Client: The target is a bacterial transposase IS204/IS1001/IS1096/IS1165 DDE domain-containing protein.

Target sequence: MSNTFKSVKNRFFKTSIHIIDRYHFIRQVSWALENVRKRIQKDISSKLRKYFKRSRSLLTKPASKLTSQQAEDVSLMLSFCDDLKFAYRLKELFYQYVLTQPNRVRAAKSLREWIRRAEESNLKEFKSCITAFKNWFDEICNSFDYSWSNGPLEGTHTKIKTLKRNCFGMKNFNLFRKRIMFACK

Starting minibinder: MTRYEKKRDIELLEFYLQDMRQEVKDLQDEFVDEEEHKEIIMFAQYTINSTGVVQLSEEDLEDLKERPLDEVIEIFEEIIAIVAREIERRKRAL

Predicted complex (target, then binder):
Amino acid sequence: MSNTFKSVKNRFFKTSIHIIDRYHFIRQVSWALENVRKRIQKDISSKLRKYFKRSRSLLTKPASKLTSQQAEDVSLMLSFCDDLKFAYRLKELFYQYVLTQPNRVRAAKSLREWIRRAEESNLKEFKSCITAFKNWFDEICNSFDYSWSNGPLEGTHTKIKTLKRNCFGMKNFNLFRKRIMFACK
Amino acid sequence: MTRYEKKRDIELLEFYLQDMRQEVKDLQDEFVDEEEHKEIIMFAQYTINSTGVVQLSEEDLEDLKERPLDEVIEIFEEIIAIVAREIERRKRAL
């Protein structure tokens, strides 16, 4: 067996260990939007606070999954503040033009463009997300060539869970608590 | 494993730890209701399992969804502490 086969095999296994799947970077965008919402809600009048009930769920859900009534509720919330409207558009752009890409190469092009637009918004709440996406750019893009998991947002991939979960053999919660406390001493 | 790869692994754990802390903050948000708590618990389980330091089974997830929120937060804070100690252990071993 040639050294070339051994080298390729080793690189593939190492790469599969350091993939950041789409759940984690979707959450980064969602938290940026949620932080804008939280900032806006601190400053809104008492009259308007009622329109922000359950706003986290409504604002973070992809627009394509909203009912007609929910879409109207979202549209109303966005009308109160341009910053919230811009943040929502960035989240929707991420869903529509980054998450939809078919492979790593296309995802890299779209993610670079998304980062540029997020920077141009000057929304401070997106700085952490942008920094994370730049730091983990290759690992994020790798996830588009490996369809192991869509996370809780689209269900859970059994293959990734099987590979990672066999480490602890948890049987019930009391045993789990004891094992956690013991393993970390 | 190289020193660079070890540092990269530590950075990834720190990224996941930040996410776990944010999930706990979300559970305490006044604008998050009880159904959203169950969704957040599911997100937290996925993040915890991604660390490879602690593993929550599907049975653990279902049990957590039925627990009082203050118990869930206490459990997640214990897990956060475990991951934080593992990060520090790895940093000292560099």

Consultant: All structures and outcomes here are computed predictions, untested by experiment.

Client: What does F43W do to the binder?

Consultant: The modelled interaction gets stronger, and this mutant becomes the baseline. In helix 2, Phe43 lies against target Tyr23 and Arg27, with a backbone hydrogen bond to Tyr23. Trp43 keeps Arg27 and trades Tyr23 for Ile26, Pro152 and Leu153 as the binder shifts. The larger ring probably covers this hydrophobic patch better.

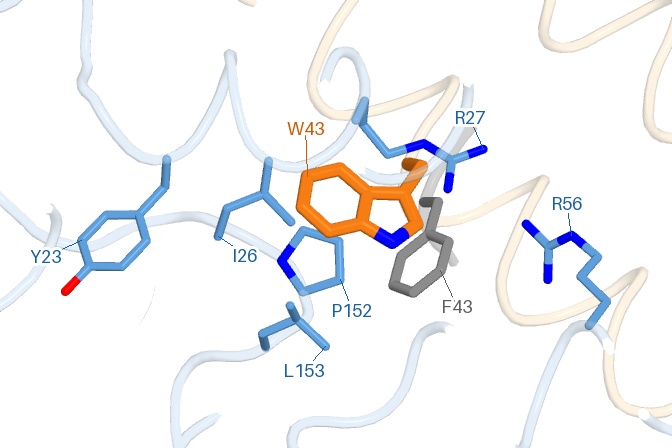
F43W with target Tyr23, Ile26, Arg27, Pro152 and Leu153; the old side chain is gray, the new one orange and the target's residues blue. Only one of the repeated predictions is pictured each time, with dashes for its possible hydrogen bonds; the text counts only contacts that most of the models share.

Client: And E58Q, in helix 3?

Consultant: It is predicted to be tolerated, with no gain, so the baseline stays. Glu58 only grazes target Ile160, and Gln58 has no lasting partner, suggesting that this charge matters little.

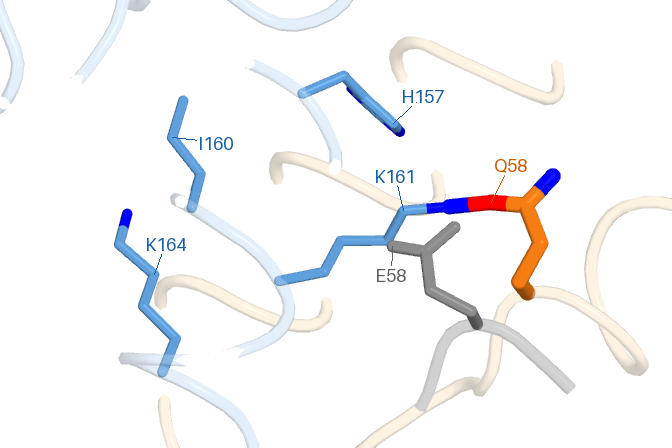
E58Q with target His157, Ile160, Lys161 and Lys164.

Client: How does F15V fare?

Consultant: It is inferior by the score and is dropped. Phe15, in helix 1, rests against target His24, Phe25, Gln28 and Ala132. In the shifted complex, Val15 meets Trp136 instead. Valine is probably too short to fill the ring's place, and it also suits helices less well.

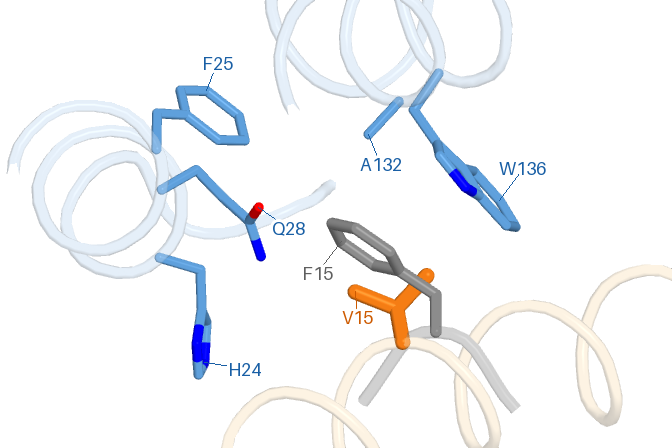
F15V with target His24, Phe25, Gln28, Ala132 and Trp136.

Client: What about D33S with I79N?

Consultant: The modelled interaction gets weaker, so neither is kept. The binder's loop loses the salt bridge from Asp33 to target Arg54, and helix 4 loses Ile79's contact with target Phe176. Neither replacement finds a steady partner. Polar asparagine seems a poor match for an aromatic surface, but either substitution could be responsible.

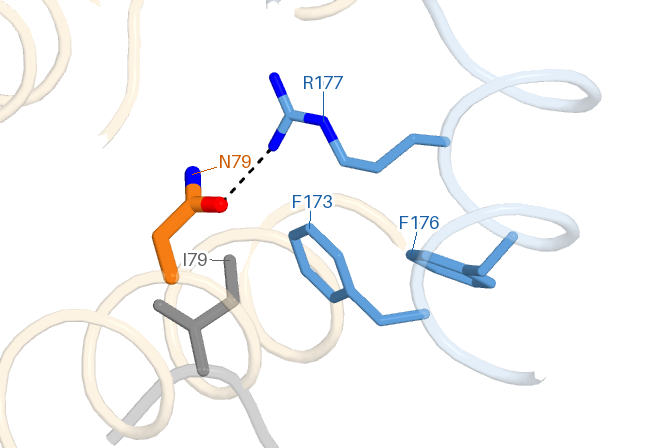
I79N with target Phe173, Phe176 and Arg177.

Client: And E11W with E36P?

Consultant: The pair is predicted to be severely damaging and is rejected. In the baseline, Glu11 of helix 1 lies on target Trp136, while Glu36 of helix 2 meets target Arg56 and hydrogen-bonds to the Ser57 backbone. The mutant cannot be placed reliably, so its contacts are unknown. Proline may disrupt the helix, or tryptophan may crowd the interface.

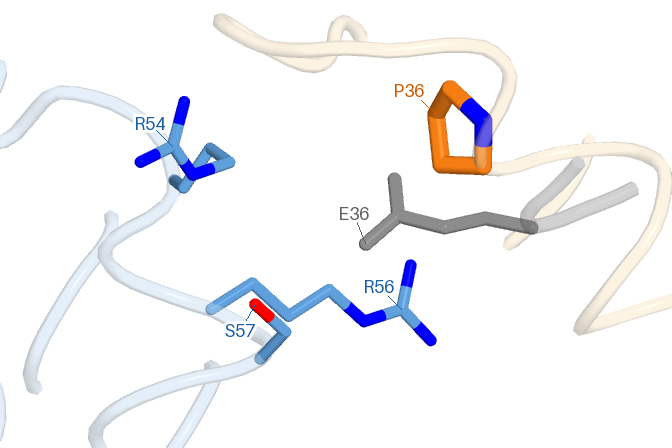
E36P with target Arg54, Arg56 and Ser57.

Client: What happens with L12K, in helix 1?

Consultant: It is about level by the score, and Leu12 stays. Lysine preserves leucine's contacts with target Ile20 and Trp136 and adds a hydrogen bond to the Ile19 backbone. Its long hydrocarbon stem plausibly stands in for leucine.

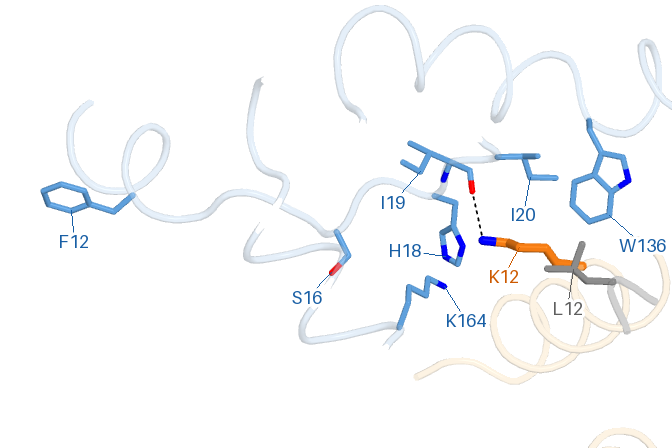
L12K with target Ile19, Ile20 and Trp136.

Client: And M42H, in helix 2?

Consultant: The modelled interaction is essentially unchanged, so the baseline stands. Met42 touches target Pro152 and His157, whereas His42 engages nothing consistently. The binder shifts and its Arg67 gains a hydrogen bond to the backbone of target Ile180, which may offset the loss.

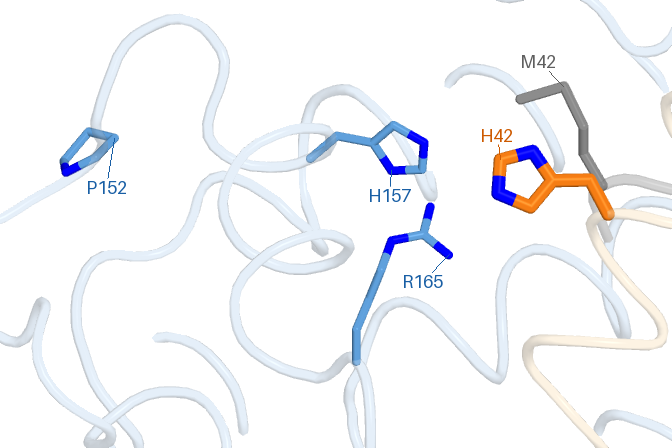
M42H with target Pro152, His157 and Arg165.

Client: What does D9L do?

Consultant: It is predicted to be advantageous and joins F43W in the baseline. Asp9, in helix 1, hardly reaches target Ile17, while Leu9 settles against both Ile17 and Phe13. As the binder moves, its Leu12 also meets Ile17. A nonpolar side chain likely suits this greasy surface better than a carboxylate, which is costly to strip of water.

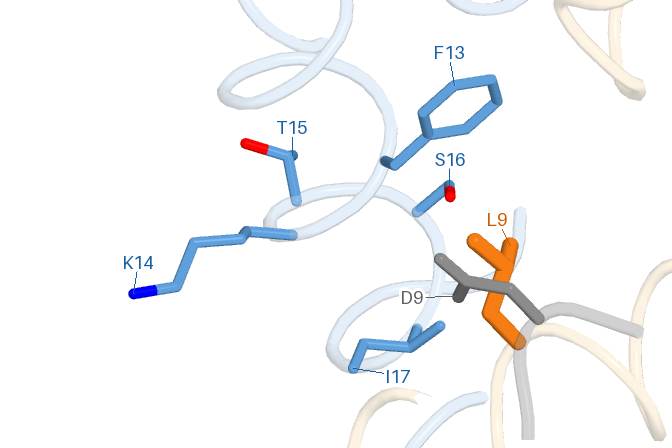
D9L with target Phe13, Lys14, Ser16 and Ile17.

Client: How about E23Y?

Consultant: The score is much the same, and Glu23 is retained. This helix 1 glutamate forms a salt bridge with target Arg27 and touches Trp31. Tyrosine lies against both, so ring packing may compensate for the lost charge pair.

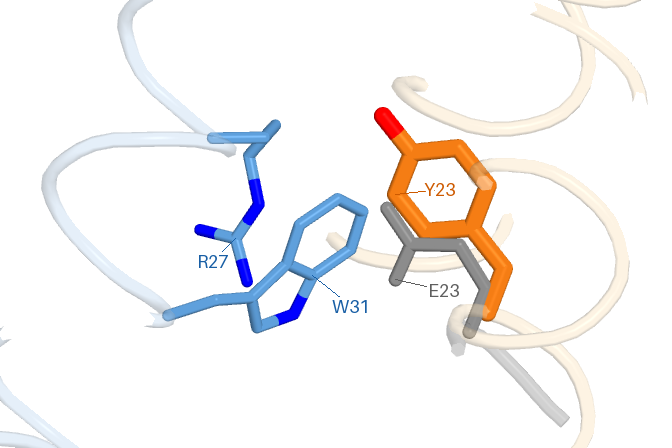
E23Y with target Arg27 and Trp31.

Client: And F31D with E36D?

Consultant: This mutant is superior by the score, and both substitutions enter the baseline. In the binder's loop, Phe31 only brushes target Arg37, Gln41 and Arg49, and Asp31 is similarly loose near Arg37, Gln41 and Lys53. In helix 2, Asp36 gives up glutamate's salt bridge to target Arg56 and hydrogen bond to Ser57. These contacts do not explain the gain. Swapping a little-used ring for an acid near basic residues might help, but neither substitution is tested alone.

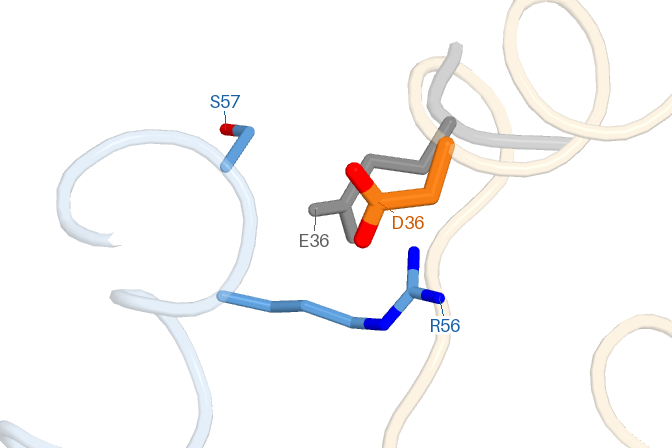
E36D with target Arg56 and Ser57.

Client: What comes of D26M with N49D?

Consultant: Together they are predicted to be damaging and are left out. Asp26, in helix 1, pairs with target Arg27 and Arg56 and hydrogen-bonds to Trp31. Methionine merely leans on Trp31 and Arg56. In helix 2, Asn49 skims target Phe12, and Asp49 has no stable contact. Losing the salt bridges is a plausible cause, though the effects cannot be separated.

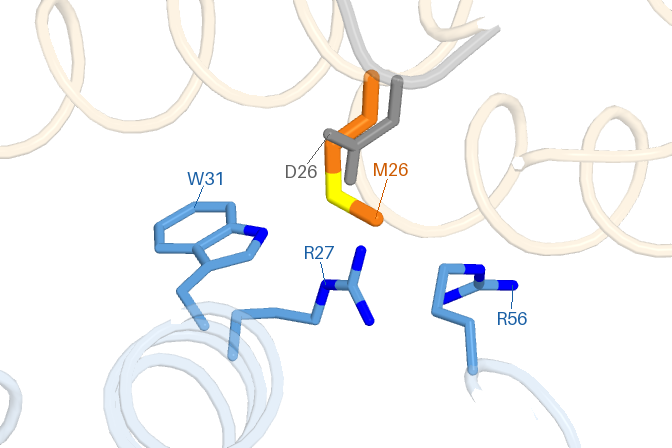
D26M with target Arg27, Trp31 and Arg56.

Client: And L9I with D19N, both in helix 1?

Consultant: They are predicted to be tolerated, leaving the baseline as it is. Ile9 keeps target Ile17 but loses Phe13, and Asn19 preserves aspartate's hydrogen bond to target Gln28 and contact with Trp31. This suggests that position 9 accepts another aliphatic residue and that position 19 can do without a charge.

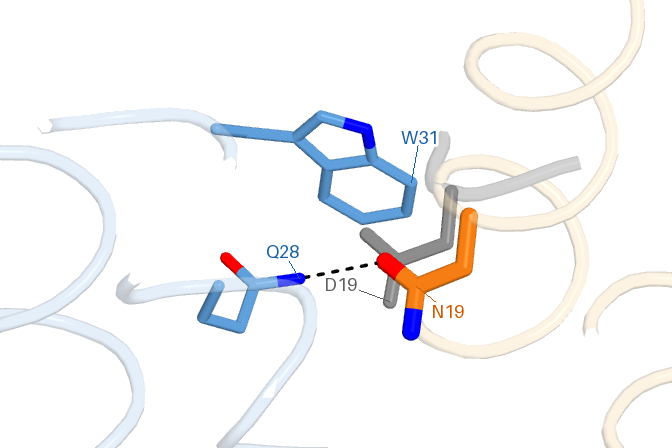
D19N with target Gln28 and Trp31.

Client: What about E59M with R90T?

Consultant: The modelled interaction holds about steady, and neither is adopted. In helix 3, Glu59 scarcely meets target Asn166, while Met59 rests on Met170. In helix 4, Thr90 loses arginine's contact with target Phe13, which binder Met1 and Val53 now touch. Gains and losses may cancel.

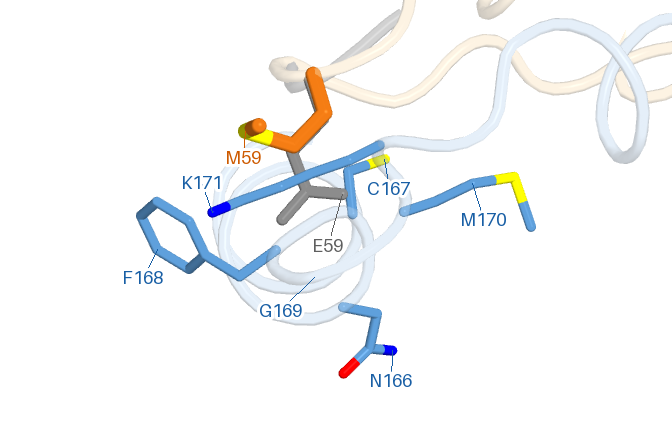
E59M with target Asn166 and Met170.

Client: How do D19Q and W43E fare together?

Consultant: The mutant is inferior by the score and is set aside. Gln19 stays against target Trp31 but moves its hydrogen bonding from Gln28 to His24. Glu43 touches target Tyr23 and forms salt bridges with Arg27 and Arg56, yet abandons Ile26, Pro152 and Leu153. New charge pairs may not repay the lost hydrophobic cover, although D19Q and the binder's shift could also contribute.

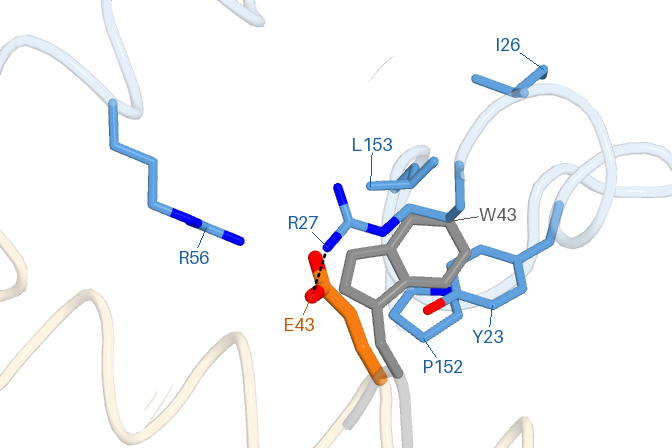
W43E with target Tyr23, Ile26, Arg27, Arg56, Pro152 and Leu153.

Client: And V32L?

Consultant: It is predicted to be neutral, so Val32 remains. This loop valine sits against target Arg56, which leucine only brushes, so that contact appears to contribute little.

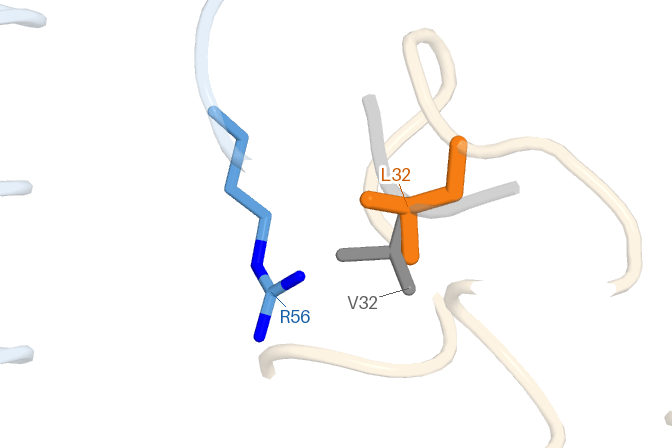
V32L with target Arg56.

Client: What does E62D do?

Consultant: It is roughly equal by the score and is not carried forward. Glu62, in helix 3, has no regular partner, and Asp62 just grazes target Thr162. The position seems peripheral.

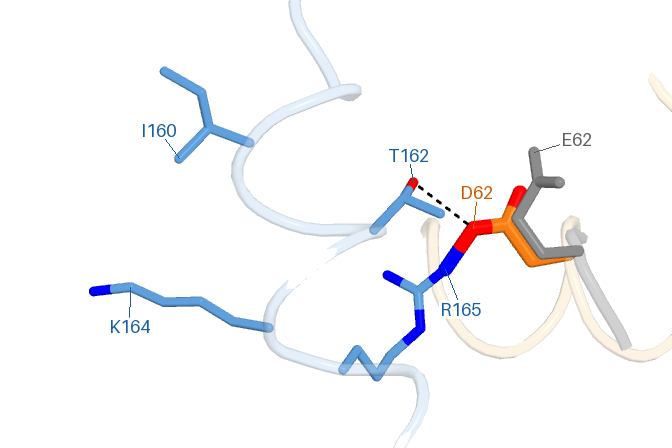
E62D with target Ile160, Thr162, Lys164 and Arg165.

Client: Which design ranks highest overall?

Consultant: The one carrying D9L, F31D, E36D and F43W. It is far superior to the start by the score, and its interface is predicted with confidence.

Its sequence: MTRYEKKRLIELLEFYLQDMRQEVKDLQDEDVDEEDHKEIIMWAQYTINSTGVVQLSEEDLEDLKERPLDEVIEIFEEIIAIVAREIERRKRAL

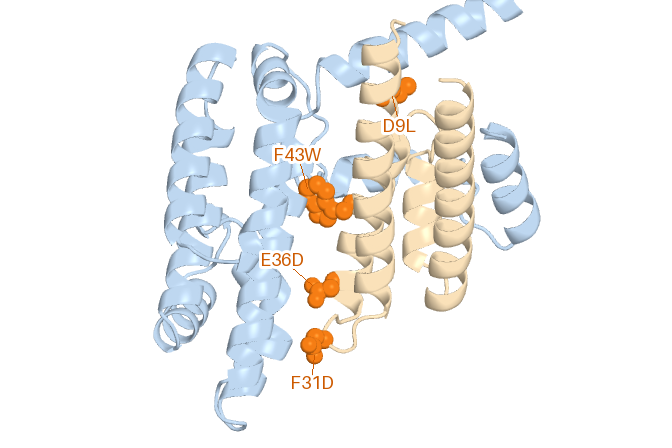
The whole final complex, with the target pale blue, the binder pale orange and side chains that differ from the start as orange spheres.

Client: So what does this target want from a binder?

Consultant: The predictions favor hydrophobic side chains large enough to cover its nonpolar patches. Single substitutions support tryptophan at binder position 43 against target Ile26, Pro152 and Leu153, leucine at 9 against Ile17 and Phe13, and phenylalanine at 15 against Phe25 and Gln28.

Paired substitutions give less certain support to aspartate at 26 facing target Arg27 and Arg56, a short hydrogen-bonding residue at 19 for Gln28, and aspartates at 31 and 36. They also point to a nonpolar residue at 79, where helix 4 meets target Phe176 and Ile180. Binder Arg8 and Tyr46 add polar links to target Glu139 and Asp21 respectively, though no mutant probes them.

The predictions argue against shrinking position 15 to valine and, more tentatively, against an acid at 43, a polar residue at 79, removing the charge at 26, or combining a bulky residue at 11 with proline at 36.